# A Nanobody Against the Protein Component of Bacterial Ribonuclease P

A surface that mixes positive charge with exposed hydrocarbon poses a double problem: a partner must cover the nonpolar patches while compensating the polar groups it takes out of water. The protein component of bacterial ribonuclease P presented such a surface, with arginines and lysines scattered around aromatic and aliphatic side chains. All structures and binding effects described here were predicted by computation, not measured.

Target sequence: MVKRQQFLDCYEQGRRYHSKGFILFVLERPVPPDHWRVGLAVSRKVGHAAHRNRVKRLLREFFRLHRASLPGGVDIVAVPKKHLDVPGLTLDTLTRDLEPAIAKIQADQERRSRQEGP

Starting nanobody sequence: ELQLVESGGGLVQAGGSLTVSCAASGFPSGIDFIGWSRQAPGKERELVAMITINDIIFYADTVEGRFTISRDNAKNTLYLQMNSLKPEDTAMYYCVARTTDYYDGDDDIKIYWGQGTQVTVSG

Residues were numbered sequentially along each chain, without an antibody numbering scheme. Each variant carried one mutation and was compared with the template, the best design up to that point.

## The CDR contacts around target Tyr11

The first variant changed binder Ile56 to Val, and of the two designs, the template was predicted to bind far better. In CDR2, the isoleucine had rested against target Ala41, Val42 and Ser43, whereas the variant could not be placed reliably. Valine is only one carbon smaller, which suggested a need for close nonpolar fit.

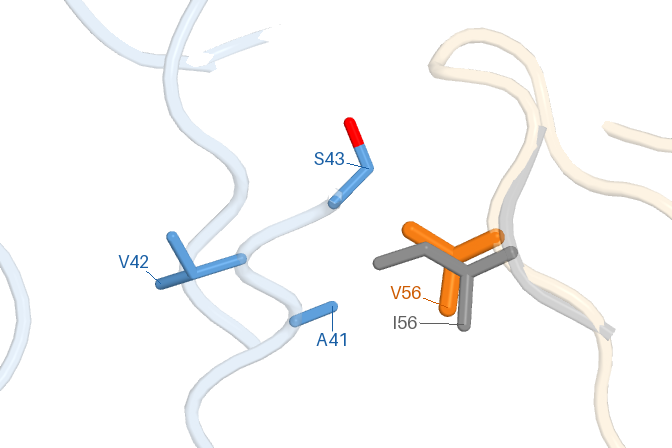
Ile56 to Val, with the old side chain in gray, the new one in orange, and target Ala41, Val42 and Ser43 in blue. These views use one predicted model apiece and draw its polar contacts as dashes; the text goes by what most predictions agree on, which may be fewer bonds.

Taken on its own, binder Asp32 to Glu appeared to disfavor predicted binding strongly. The CDR1 aspartate had formed a salt bridge with target Arg16 while touching Phe25. Glutamate kept the charge but gave no dependable complex, so its extra methylene probably misplaced the carboxylate.

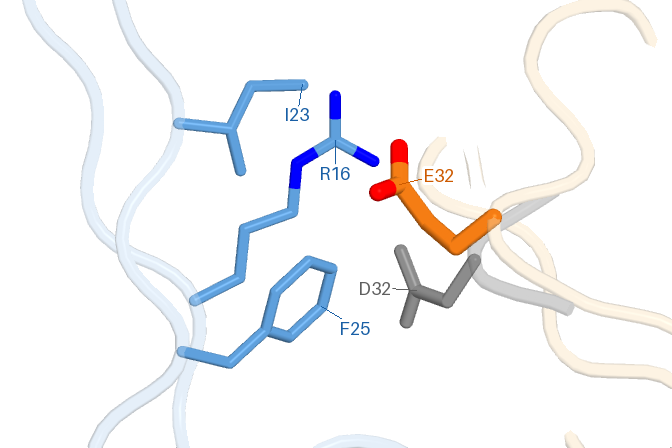
Asp32 to Glu, overlaid on the template's pose, with target Arg16, Ile23 and Phe25.

Predicted affinity after binder Thr52 to Glu was sharply reduced. This CDR2 threonine had lain against target Tyr11, and the variant's position was uncertain. A longer, charged side chain may have been hard to accommodate beside the ring.

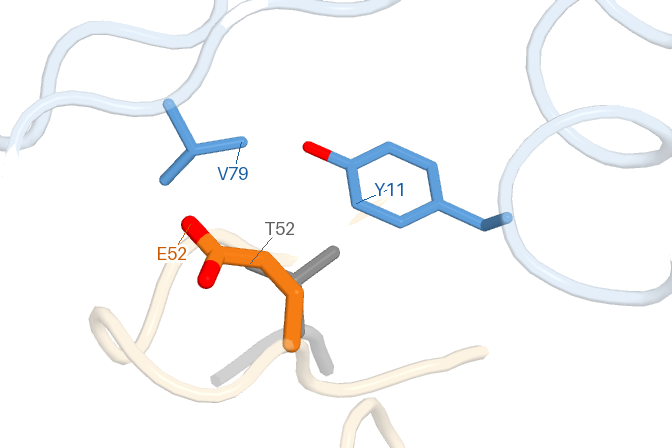
Thr52 to Glu, with target Tyr11 and Val79.

Between the template and the variant taking binder Arg98 to His, the template was by far the better modelled binder. From CDR3, arginine had hydrogen-bonded to the backbone of target Tyr11, Glu12 and Gly14, where a helix ended. Such sites typically expose carbonyl oxygens that suit a guanidinium group. Histidine, shorter and mostly neutral, probably could not span them, and no clear binding mode emerged.

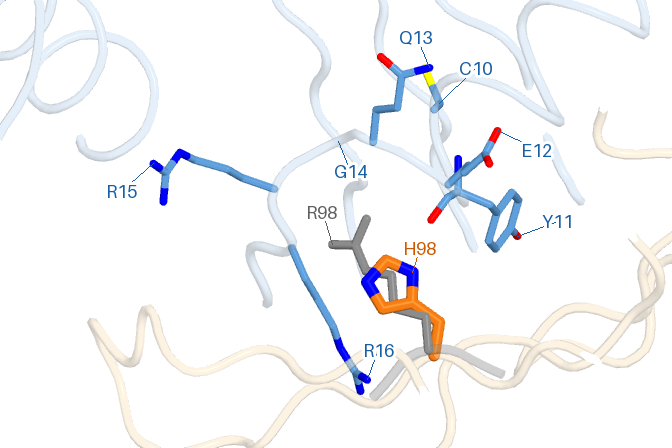
Arg98 to His, overlaid on the template's pose, with target Cys10 through Arg16.

By itself, binder Phe58 to Ser weighed heavily against predicted binding. The CDR2 ring had covered Phe7 and Leu8 on the target helix. The variant found no settled orientation, plausibly because a small hydroxyl side chain left that hydrophobic patch bare.

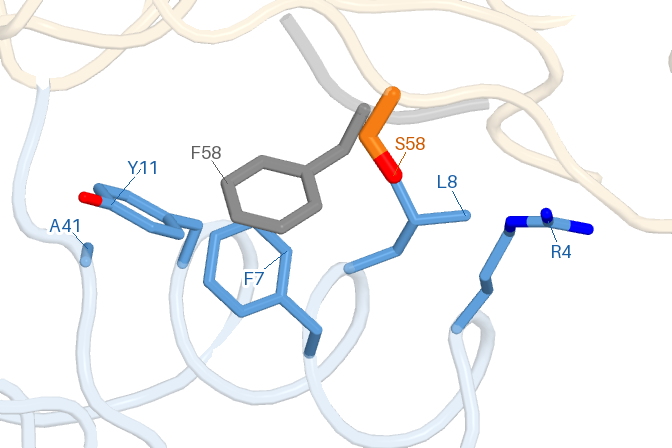
Phe58 to Ser, with target Phe7, Leu8 and their neighbors.

Computed affinity fell steeply after binder Arg98 to Tyr. No trustworthy arrangement replaced the hydrogen bonds to the target backbone at Tyr11, Glu12 and Gly14. Bulk and a lone hydroxyl seemed a poor substitute for a charged group with several donors.

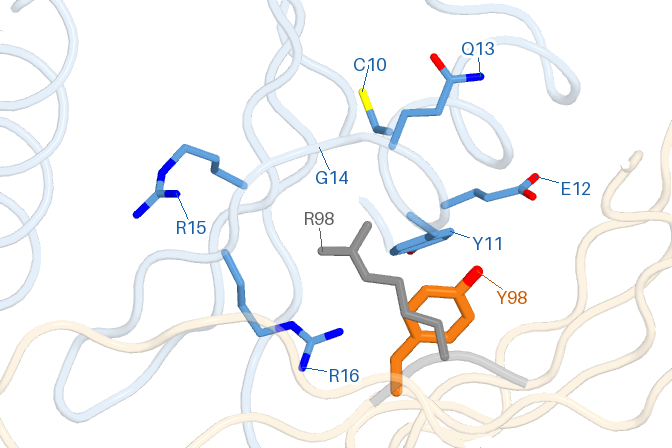
Arg98 to Tyr, with target Cys10 through Arg16.

With binder Phe58 changed to Arg, the template was the better predicted binder by a wide margin. The variant could not be positioned with confidence over target Phe7 and Leu8. Since small and large polar replacements had both fared badly, the patch appeared to need a nonpolar partner.

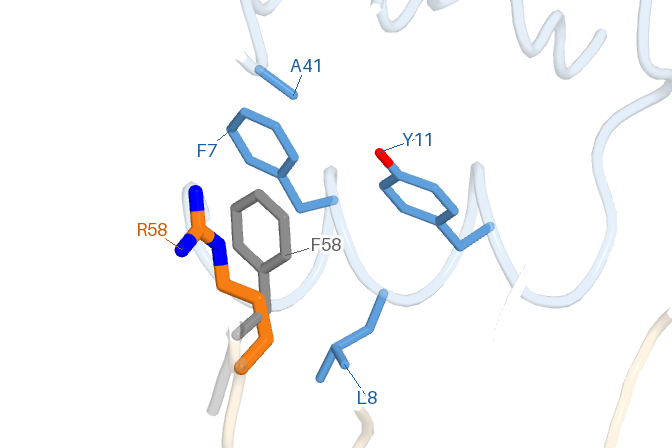
Phe58 to Arg, with target Phe7, Leu8, Tyr11 and Ala41.

In isolation, binder Ile56 to Asp appeared to disfavor modelled binding. Isoleucine's fit against target Ala41, Val42 and Ser43 gave way to an ill-defined complex, perhaps because burying a carboxylate is costly. The contacts did not explain why this loss was milder than with valine.

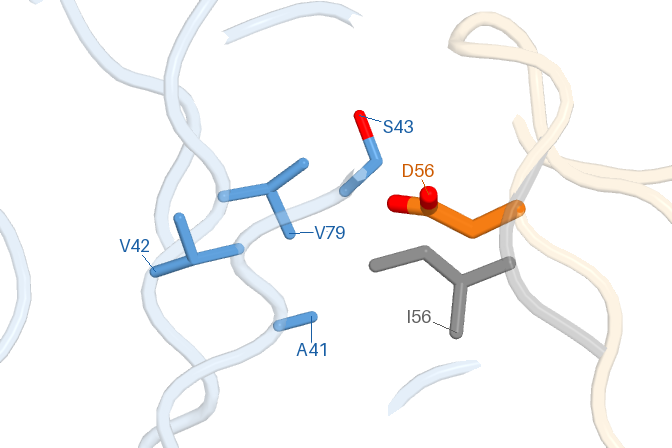
Ile56 to Asp, with target Ala41, Val42, Ser43 and Val79.

Expected affinity after binder Thr52 to Leu was greatly reduced. Leucine might in principle have suited target Tyr11, which threonine had touched, yet it yielded no credible docking geometry. Together with the glutamate result, this pointed to limited room, whatever the polarity.

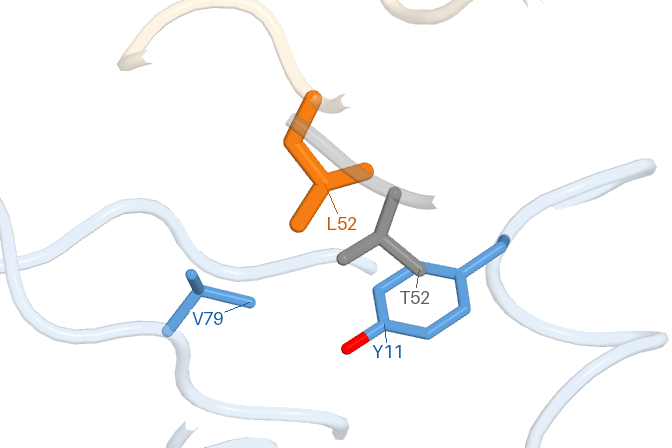
Thr52 to Leu, with target Tyr11 and Val79.

## The strands around target Arg16

Of the template and the variant changing binder Asp107 to Asn, the variant was predicted to bind better. This CDR3 residue kept its hydrogen bond to the backbone of target Arg16 and now also nestled against Arg15 and Arg16. Elsewhere, binder Ile53 drew back from target Ile23. Removing an acid near arginines might seem unhelpful, but the aspartate had formed no salt bridge, and the amide may have fitted the strand more closely. Asn107 was carried forward.

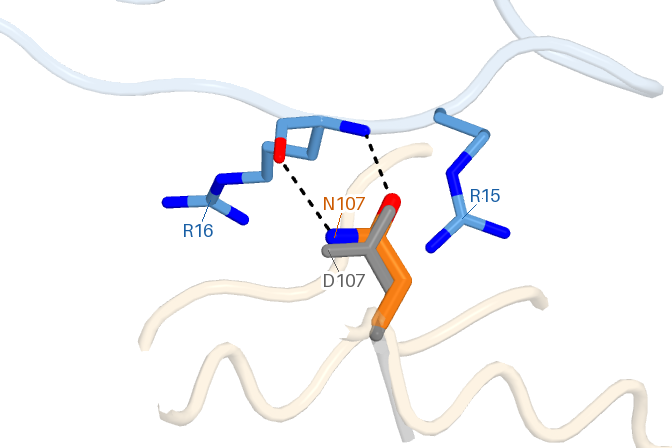
Asp107 to Asn, with target Arg15 and Arg16.

Taken alone, binder Ile53 to Trp appeared highly unfavorable to predicted binding. The CDR2 isoleucine had only grazed target Arg16 and Ile23, and with tryptophan the complex became uncertain. The indole was probably too large for the space.

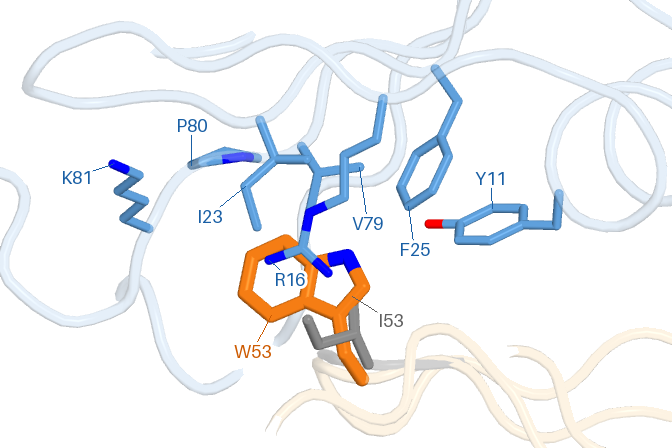
Ile53 to Trp, overlaid on the template's pose, with target Arg16, Ile23, Phe25 and their neighbors.

Predicted affinity after binder Ile53 to Glu was improved. A marginal nonpolar contact became a salt bridge with target Arg16, and the backbone of binder Asn54 gained a hydrogen bond to target Ser43. Arg16, already paired with binder Asp32, apparently had room for a second acid. Glu53 joined Asn107 in the template.

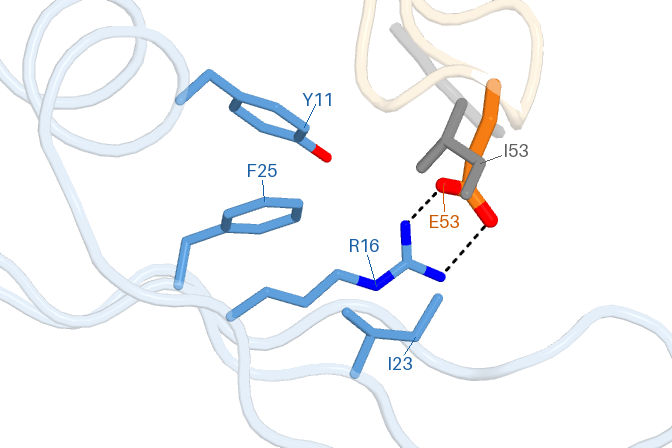
Ile53 to Glu, with target Tyr11, Arg16, Ile23 and Phe25.

## The helical contacts

Set against the variant with binder Phe33 changed to Ile, the template was much the stronger computed binder. The CDR1 phenylalanine had leaned on target Tyr11 and Glu12, while the variant lacked a reliable placement. Hydrophobicity alone seemed insufficient, and the flat ring probably mattered.

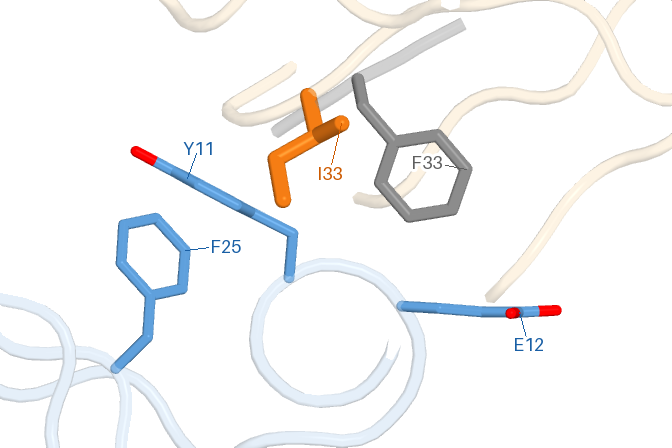
Phe33 to Ile, with target Tyr11, Glu12 and Phe25.

On its own, binder Asp55 to Tyr appeared to disfavor predicted binding. The CDR2 aspartate had lain along target Lys45 and formed a salt bridge with it. Tyrosine made no lasting contact, and the backbone hydrogen bond from binder Asn54 to target Ser43 also disappeared. The ion pair may therefore have helped position the loop.

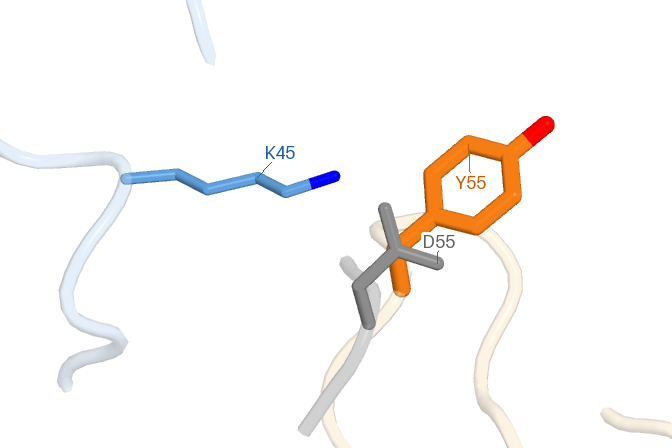
Asp55 to Tyr, with target Lys45.

Modelled affinity after binder Arg98 to Ser was far lower. Serine can donate a hydrogen bond, but it was presumably too short to reach the target backbone at the helix end, and the complex was left unresolved.

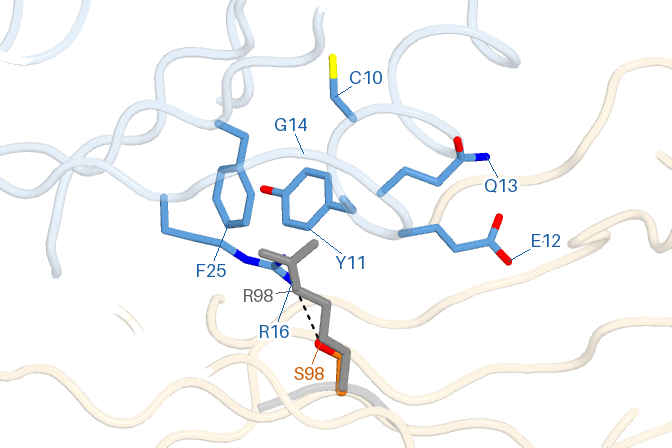
Arg98 to Ser, with target Cys10 through Gly14, Arg16 and Phe25.

## Where the strand face meets the helix

When binder Tyr102 was changed to Arg, the better predicted binder of the pair was the variant. In the template, this CDR3 tyrosine had hydrogen-bonded to target Arg16 and touched both Arg16 and His18. Arginine held no persistent contact with the target, so the contacts did not account for the gain. Arg102 was retained.

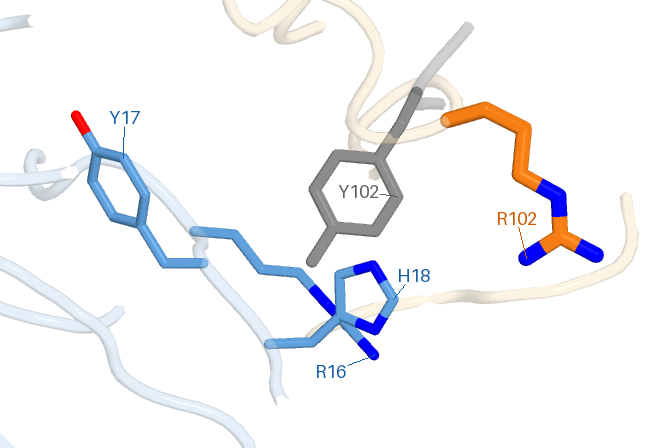
Tyr102 to Arg, with target Arg16, Tyr17 and His18.

Considered alone, binder Arg98 to Ala was predicted to weaken binding severely. Arginine had rested on target Tyr11 as well as bonding to the backbone of Tyr11, Glu12 and Gly14. A methyl group could supply none of those hydrogen bonds, a likely reason that no convincing complex formed.

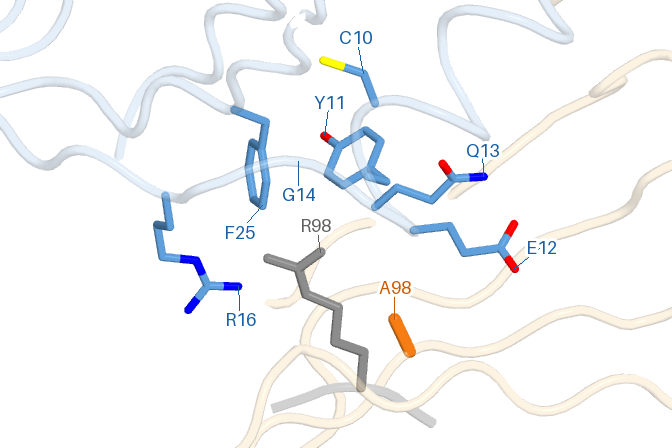
Arg98 to Ala, with target Cys10 through Gly14, Arg16 and Phe25.

Expected affinity dropped sharply after binder Asp32 to Phe. A ring might have paired with target Phe25, but it removed the charge facing Arg16, and the binding geometry became doubtful. Read alongside the glutamate variant, this suggested that both charge and short length mattered.

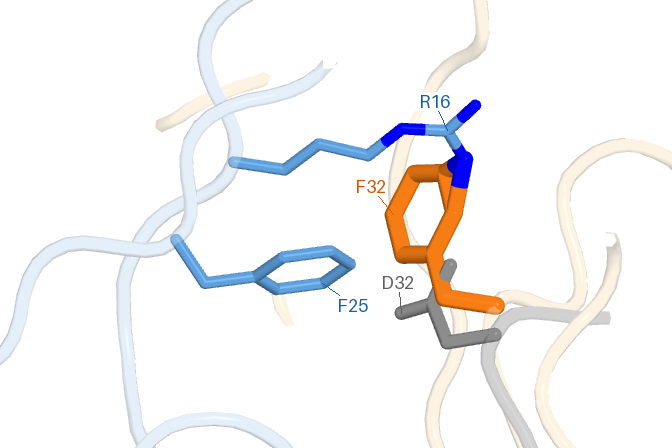
Asp32 to Phe, with target Arg16 and Phe25.

## The whole interface

The best design combined Asp107 to Asn, Ile53 to Glu and Tyr102 to Arg. It was predicted to bind far better than the starting nanobody, and its interface was modelled with confidence. In that model, binder Tyr103 lay against target Arg16 and His18, the residues Tyr102 had once touched.

Final nanobody sequence: ELQLVESGGGLVQAGGSLTVSCAASGFPSGIDFIGWSRQAPGKERELVAMITENDIIFYADTVEGRFTISRDNAKNTLYLQMNSLKPEDTAMYYCVARTTDRYDGDNDIKIYWGQGTQVTVSG

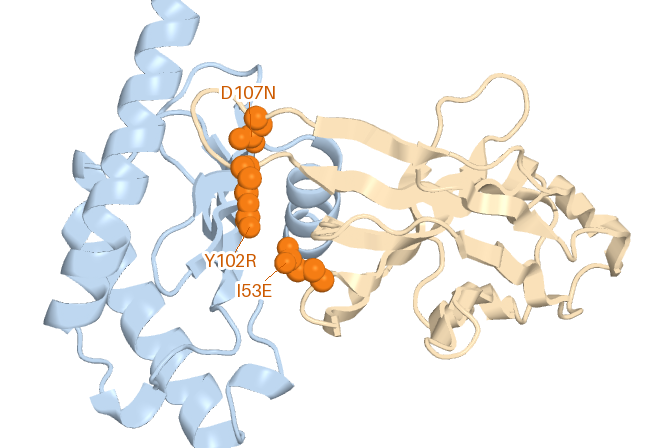
The final complex, with the target in pale blue, the binder in pale orange, and the side chains changed from the start as orange spheres.

The predictions favored a binder with a closely fitted center: aromatic rings at positions 33 and 58 against the target helix, a compact threonine at 52, isoleucine at 56, and arginine at 98 to engage the backbone at the helix end. Around it, they favored acids placed to meet the target's bases, with Asp32 and Glu53 facing Arg16 and Asp55 facing Lys45. A neutral amide was preferred at binder position 107, along the target strand, and arginine at 102 for reasons that remained unclear.

The predictions argued against replacing binder Arg98, enlarging the side chains at 32 or 52, shortening Ile56, or putting polar groups at 56 or 58. They also disfavored losing the ring at 33 or the acid at 55, and adding a bulky ring at 53. At the center, even conservative mutations carried a large predicted cost.